The target is a TNase-like domain-containing protein, a relative of staphylococcal nuclease. Its site spans several strands and neighbouring loops and is rich in aromatic side chains. The binder is a helical minibinder of 94 residues. All structures and effects on binding described here come from structure prediction, not from laboratory measurement.

Target sequence: MIKEQLYTFKANCYNVVDGDTIDVILDFGFDISADRRLRLLNVDTPERGQENYKEATEFVKDKVYNNEVLVQTYKDDNFGRYLANVYFGEDEVSLSDAIKESGLIKPNSKWNEGEQND

Starting binder: SEEELREAQRLLRENPRLAEAVIEIILEGASNGLTQSEMERLFSILISALSEAAKEGLPVEEAIEEVFERMLEYAREIGNESFLEALRYLERRQ

Predicted complex (target, then binder):
């Protein structure tokens, strides 16, 4: 569920790096946009070489690649990548939640336990 | 107003360096926890500042300075220290 008080950007996902990292073009209005890499909050997907790495990446591509998404950014320690909540489809479904429900996540990772974040 | 928006858009189209500064300010506002209403005000301030700079024919360096001056004042007004710190960092990189 989109947190109503946080600002939400419209964006288009043009690349899926892996199951928890995507590249988007953010739309700011004023005919300006920016290319930014987003790290999904509250989910951790398998690394290259681990079980289900490709499956998680393809799951995410199926949902967001070449599609409009809604993005809420959060501060991170690196200005080159933003932590974000991402929502897709007409029902504005949380991408992190969809990934966790698919089971295509890294086992025993604390990052998957943040789904109750309000 | 729509006229102010068009003037702001023209200035940003003509000045990529100013556009990048504005983009970074917007992202830092959102990422440092400005609420929906606070971000709406941020956009309004940006449009007003850019429109005024366009009307006055300010050089790009002066337009950037004016934008940061207004944003720093806004950050202080709302009391968001992390946003204020982010703005100071961005300003030094100009």
């Amino acid at each position: 569920m989109i947190k109503e008080q946080l600002y939400t950007f419209k964006a288009n996902c043009y690349n899926v790096v892996d199951g928890d990292t995507i590249d988007v073009i953010l739309d700011f209005g004023f005919d300006i946009s920016a290319d930014r890499r987003l790290r999904l909050l509250n989910v951790d997907t398998p690394e290259r070489g681990q079980e289900n790495y490709k499956e998680a990446t393809e799951f995410v591509k199926d949902k967001v690649y070449n599609n409009e998404v809604l993005v809420q950014t959060y501060k991170d320690d690196n200005f080159g990548r933003y932590l974000a909540n991402v929502y897709f489809g007409e029902d504005e479904v949380s991408l992190s939640d969809a990934i966790k429900e698919s089971g295509l996540i890294k086992p025993n990772s604390k990052w998957n336990e943040g789904e109750q974040n309000d | 107003s729509e006229e102010e928006l068009r003037e702001a858009q023209r200035l940003l189209r003509e000045n990529p360096r100013l556009a990048e500064a504005v983009i970074e300010i917007i992202l830092e506002g959102a990422s440092n926890g400005l609420t929906q209403s606070e971000m709406e005000r941020l956009f309004s301030i940006l449009i007003s500042a850019l429109s005024e700079a366009a009307k006055e024919g300010l050089p790009v360096e002066e337009a950037i300075e004016e934008v940061f001056e207004r944003m720093l004042e806004y950050a202080r007004e709302i009391g968001n220290e992390s946003f204020l710190e982010a703005l100071r960092y961005l300003e030094r990189r100009q």

Target residues are labelled as such; all others belong to the binder. Initially, binder helix 2 lies against the strands, contacting target Phe9, Phe28, Arg36 and Tyr82, among others. Helices 1 and 3 flank target Phe30 in a loop, and helix 3 also reaches target Tyr7. The starting design serves as the first running best.

## Mutant 1

Leu27Phe, Ala30Met and Gln36Phe together weaken predicted binding. In helix 2, Phe27 trades target Phe9 for Leu26 and Thr73, while Met30 still meets target Phe9. In helix 3, position 36 loses its backbone hydrogen bond to target Gln5. This mutant alone cannot show which substitution is responsible.

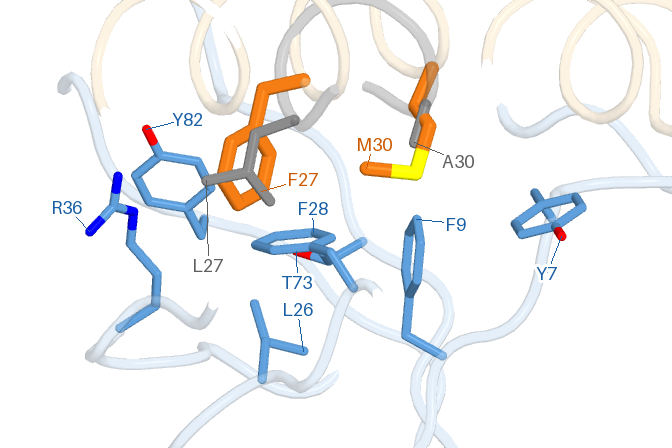
Leu27Phe and Ala30Met near target Phe9, Phe28 and Tyr82, with old side chains gray, new ones orange and target residues blue. In every panel, a dashed line is a polar contact in that particular model; some don't hold up in repeat predictions, and the text doesn't count them.

## Mutant 2

With Ile23Leu, Met39Phe and Phe43Val, predicted binding is much weaker. Leu23 keeps the same partners and Phe39 adds target Phe9, but the smaller Val43 no longer reaches target Tyr7. Altered packing along helix 3 may contribute.

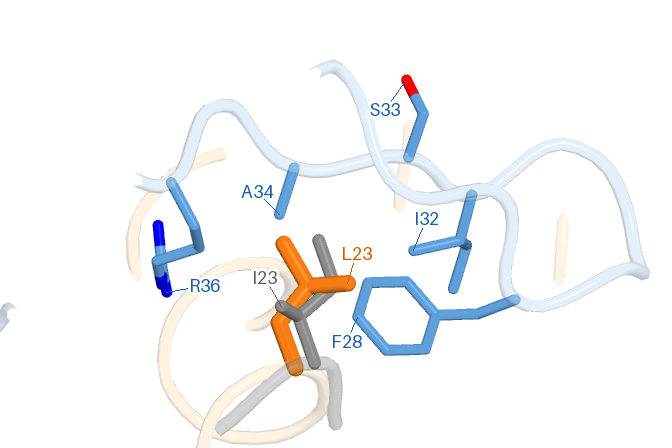
Ile23Leu beside target Phe28, Ile32 and Ala34.

## Mutant 3

Combining Ile26Phe, Asn32Asp and Gln36Leu is predicted to be very harmful. Asp32 forms a salt bridge with target Lys75, but Phe26 leaves target Phe9 for Phe30. The hydrogen bonds from position 36 to target Gln5 and from Ser31 to target Thr73 disappear, perhaps outweighing the new charge pair.

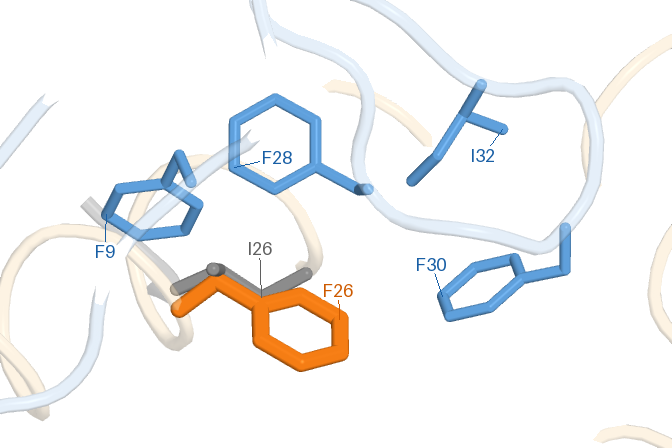
Ile26Phe among target Phe9, Phe28 and Phe30.

## Mutant 4

Ser82Ala leaves predicted binding essentially unchanged. This helix 5 serine only grazes target Lys75, so its hydroxyl probably has little to contribute.

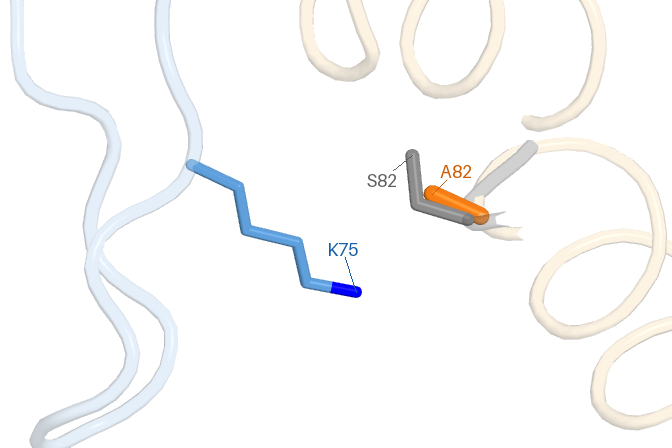
Ser82Ala near target Lys75.

## Mutant 5

Ile26Val, Leu27Val and Ala30Ser are predicted to be harmless together. Both valines reach fewer target residues, and Glu20 loses its salt bridge to target Arg36. Possibly in compensation, Ser30 hydrogen-bonds to target Thr73, and Val22, Leu46 and Leu50 close around target Phe30. The starting design remains the running best.

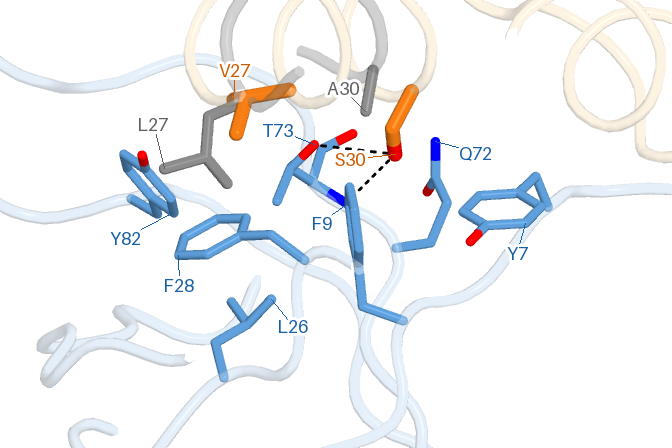
Leu27Val and Ala30Ser near target Phe28, Thr73 and Tyr82.

## Mutant 6

Ile23Val makes little difference to predicted binding. The shorter side chain gives up target Ile32 but still covers target Phe28 and Ala34, which appears sufficient.

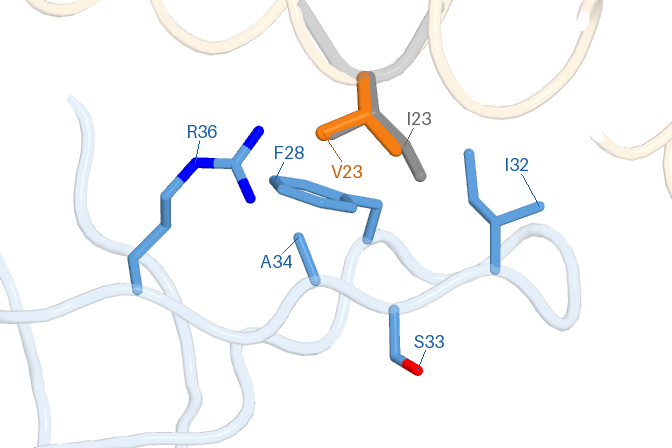
Ile23Val facing target Phe28, Ile32 and Ala34.

## Mutant 7

Leu27Phe alone strengthens predicted binding and becomes the running best. The ring keeps target Phe28, Arg36 and Tyr82 and exchanges target Phe9 for Leu26 and Thr73. Its broad face probably fills this largely nonpolar hollow better than leucine. Ala8, Val22 and Ala30 also gain contacts, although Glu20 loses its salt bridge. In hindsight, the penalty in mutant 1 points to Ala30Met, Gln36Phe or both.

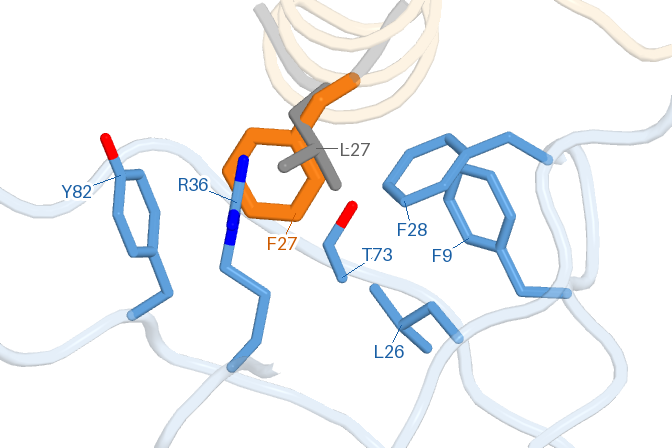
Leu27Phe amid target Leu26, Phe28, Arg36, Thr73 and Tyr82.

## Mutant 8

Predicted binding is far weaker with Leu46Arg. Leucine in helix 3 rests against target Phe30, whereas arginine finds no stable partner on the target. A charge probably suits this nonpolar cluster poorly, even though Arg13 gains a salt bridge to target Asp31.

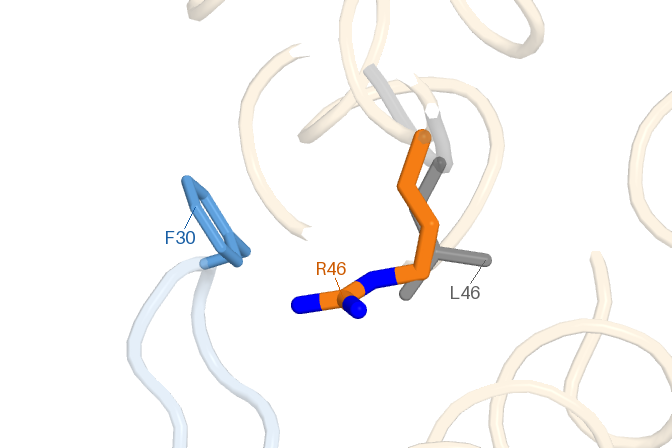
Leu46Arg near target Phe30.

## Mutant 9

Ala30Ser, Asn32Tyr and Leu50Gly greatly weaken predicted binding. Ser30 swaps contact with target Tyr7 for a hydrogen bond to target Thr73, and Tyr32 leans on target Lys75. Gly50 loses a marginal contact with target Phe30. Glycine may also destabilize helix 3, but its effect is not isolated.

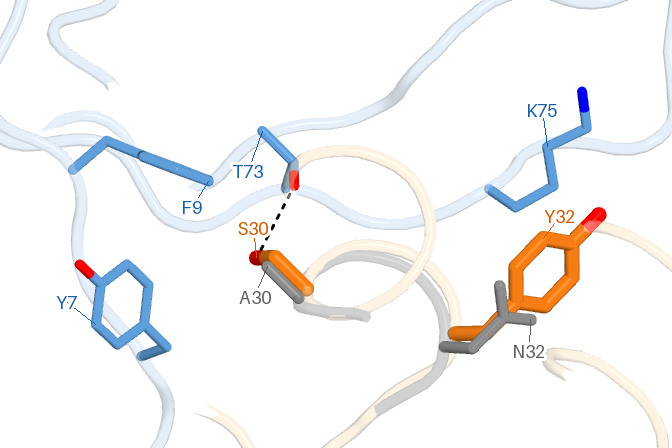
Ala30Ser and Asn32Tyr near target Phe9, Thr73 and Lys75.

## Mutant 10

Ile47Val is predicted to be harmless, but is not carried forward. Valine still touches target Phe30, and Leu50 joins in, so the missing methyl group seems dispensable.

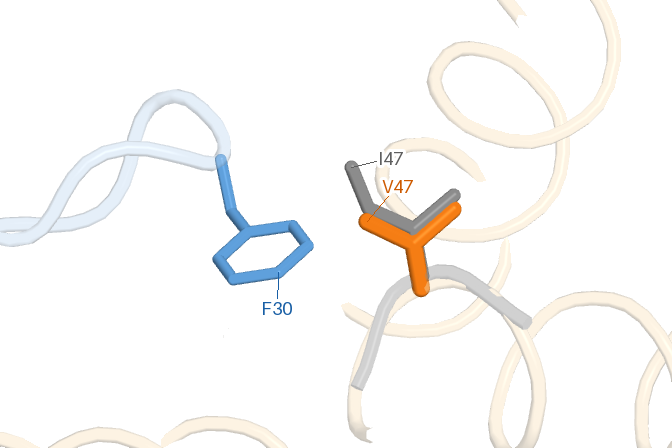
Ile47Val beside target Phe30.

## Mutant 11

With Thr35Asn, predicted binding stays about the same. Either loop residue merely brushes target Gln5, suggesting a peripheral position.

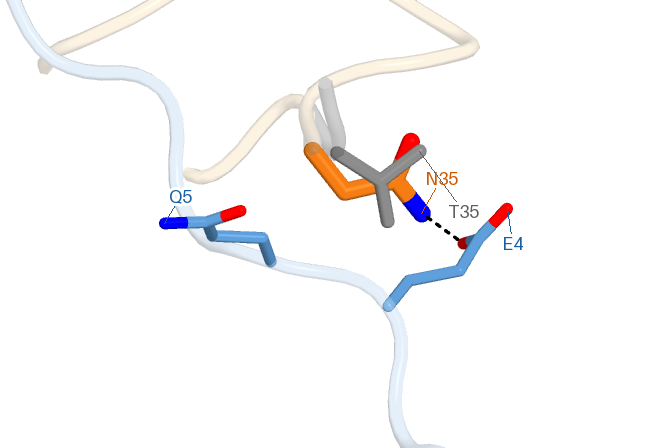
Thr35Asn near target Glu4 and Gln5.

## Mutant 12

Ile26Asn is predicted to be harmful. Isoleucine contacts three rings, target Phe9, Phe28 and Phe30, while asparagine keeps only target Phe28. A polar amide is probably a poor match for this aromatic patch.

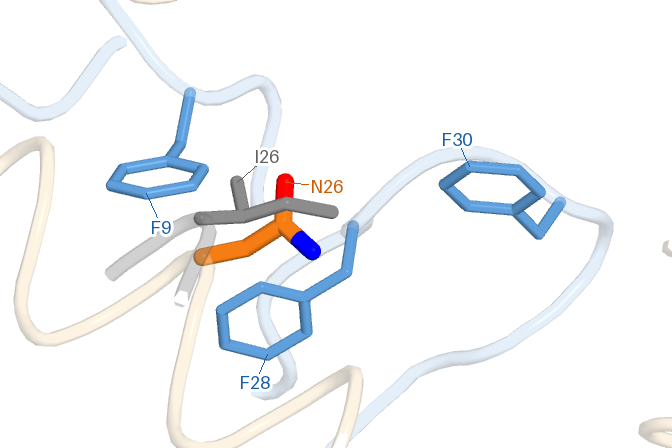
Ile26Asn among target Phe9, Phe28 and Phe30.

## Mutant 13

Predicted binding is weaker with Ala8Ser, Ala30Gln and Phe43Tyr. Ser8 keeps target Phe30, Gln30 hydrogen-bonds to target Tyr7 and Thr73, and Tyr43 bonds to the backbone of target Phe28. However, Ser31 loses its backbone bond to target Lys75, and both Glu24 and Phe27 let go of target Arg36. The new bonds may come at the cost of unseating helix 2.

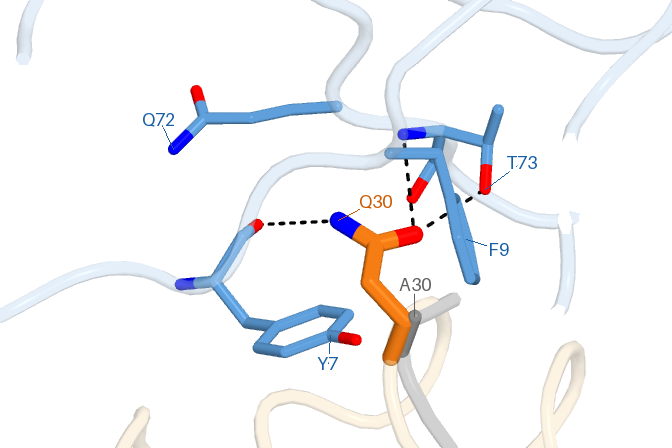
Ala30Gln near target Tyr7, Phe9, Gln72 and Thr73.

## Mutant 14

Leu46Glu makes predicted binding much weaker. Glutamate still touches target Phe30, but Ala8 no longer does, and the backbone bond between Ser31 and target Lys75 is lost. Since either charge is costly, position 46 appears to need nonpolar character.

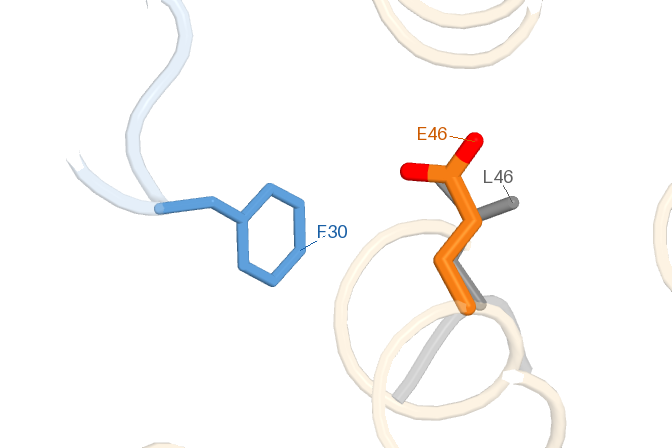
Leu46Glu beside target Phe30.

## Mutant 15

The combination of Ile23Leu, Ser31Ala and Asn32Tyr is predicted to be very harmful. Leu23 retains only target Phe28, and Tyr32 hardly reaches target Lys75. Ala31 lacks the hydroxyl that bonds to target Thr73 and also loses the backbone bond to target Lys75. Helix 2 plausibly loosens at both places.

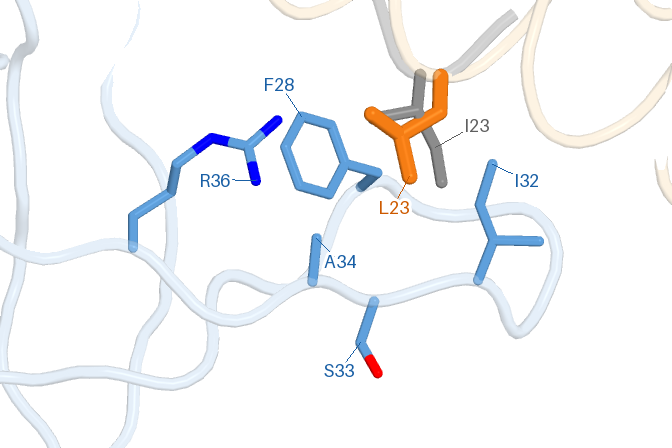
Ile23Leu near target Phe28, Ile32 and Ala34.

## Mutant 16

With Ala30Phe, Phe43Met and Ile47Val, predicted binding is far weaker. The complex cannot be modelled reliably, so there are no new contacts to interpret. Ile47Val was tolerated alone, which casts suspicion on the other two; a ring may not fit where Ala30 meets target Tyr7 and Phe9.

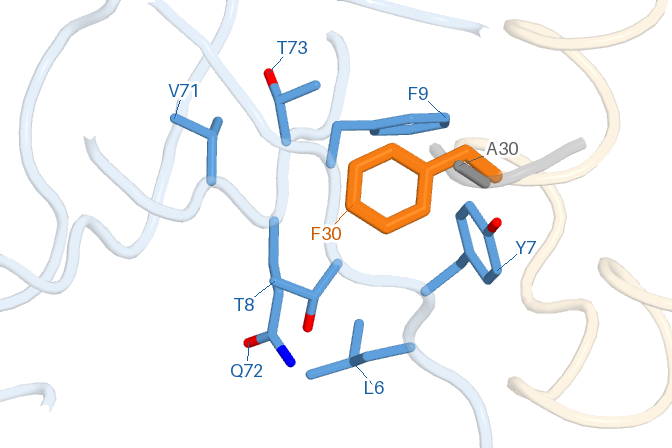
Ala30Phe near target Tyr7, Phe9 and Thr73.

## Mutant 17

Leu12Tyr, Phe27Arg and Leu34Phe sharply weaken predicted binding. Tyr12 in helix 1 adds a hydrogen bond to the backbone of target Phe30, and Phe34 remains peripheral. Arg27 bonds to target Tyr74, Asp76 and Tyr82 but abandons target Leu26, Phe28, Arg36 and Thr73. These polar gains may not repay the lost packing.

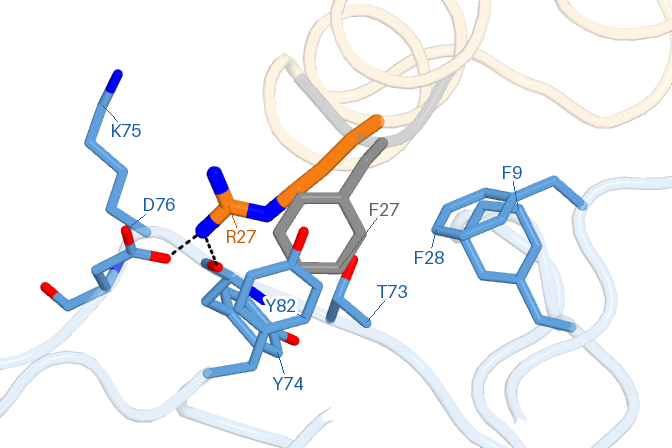
Phe27Arg near target Phe28, Tyr74, Asp76 and Tyr82.

## Mutant 18

Predicted binding is stronger with Gln9Lys, Gln36Glu and Ile47Gln, and all three join the running best. Lys9 in helix 1 keeps target Phe30 and adds a salt bridge to target Asp31. Glu36 loses target Tyr7 but preserves the backbone bond to target Gln5, and Gln47 still touches target Phe30. The salt bridge is a plausible source of the gain, though no mutant separates the three.

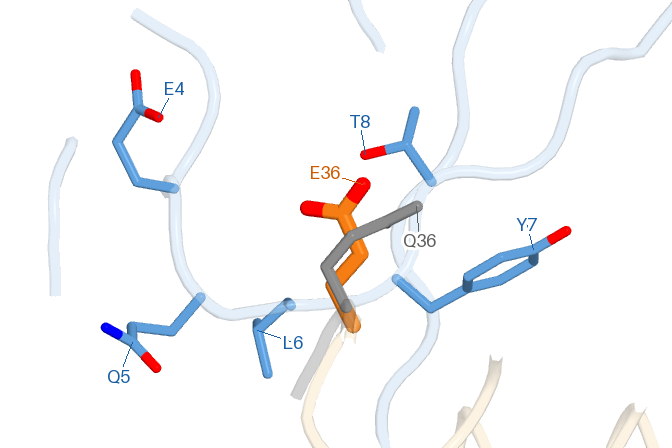
Gln36Glu alongside target Gln5 and Tyr7.

## Mutant 19

Leu5Tyr, Ala8Leu and Phe43His are jointly predicted to be harmless. All three positions keep target Phe30, and Tyr5 adds a hydrogen bond to its backbone. His43 also keeps target Tyr7, suggesting that another ring can serve here. The running best is unchanged.

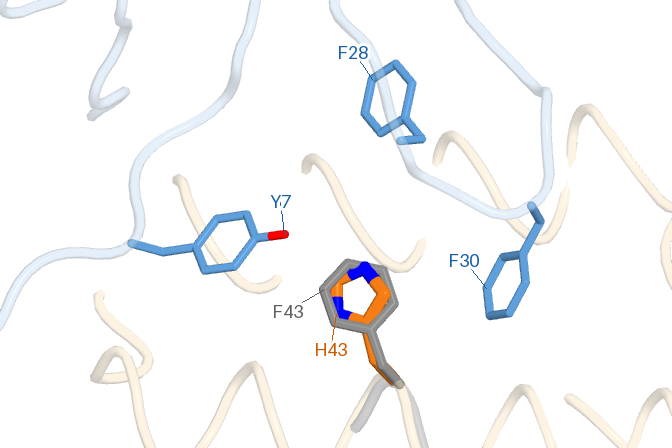
Phe43His near target Tyr7, Phe28 and Phe30.

## The final design

The best design overall is mutant 18, carrying Gln9Lys, Leu27Phe, Gln36Glu and Ile47Gln. Its interface is modelled with confidence, and its predicted binding is stronger than that of the starting design.

Final binder: SEEELREAKRLLRENPRLAEAVIEIIFEGASNGLTESEMERLFSILQSALSEAAKEGLPVEEAIEEVFERMLEYAREIGNESFLEALRYLERRQ

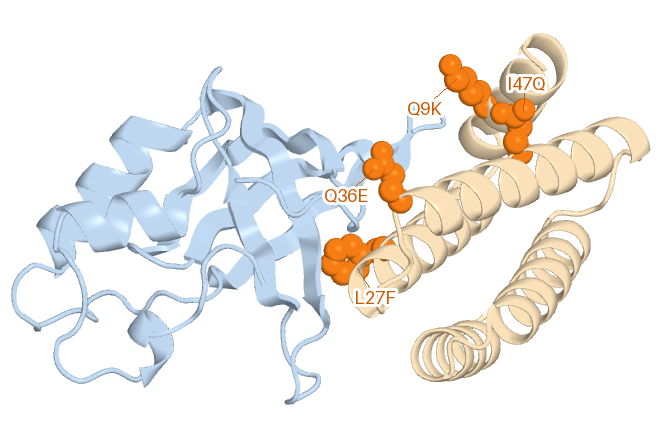
The final complex, with the target pale blue, the binder pale orange and the side chains that differ from the start shown as orange spheres.

## What the target asks of a binder

The predictions favor a nonpolar core laid over the target's aromatic rings. Position 27 does best with phenylalanine, set between target Leu26, Phe28, Arg36, Thr73 and Tyr82. Positions 23 and 26 suit branched aliphatic side chains, and position 30 appears to need a small one. Leu46 belongs against target Phe30, along with Leu5 and Leu12, while a ring at position 43 spans target Tyr7 and Phe30.

Around this core, the favored design keeps Ser31 bonded to target Thr73 and Lys75, the backbone of position 36 paired with target Gln5, Glu24 by target Arg36, and Lys9 by target Asp31. Positions 35, 47 and 82 tolerate the changes tried.

The predictions argue most clearly against a charge at position 46 or a polar amide at 26. On the less direct evidence of combined substitutions, they also disfavor bulk at 30, arginine at 27, alanine at 31, large nonpolar residues at 36 and glycine at 50. New hydrogen bonds and salt bridges seem worthwhile only when the existing packing survives.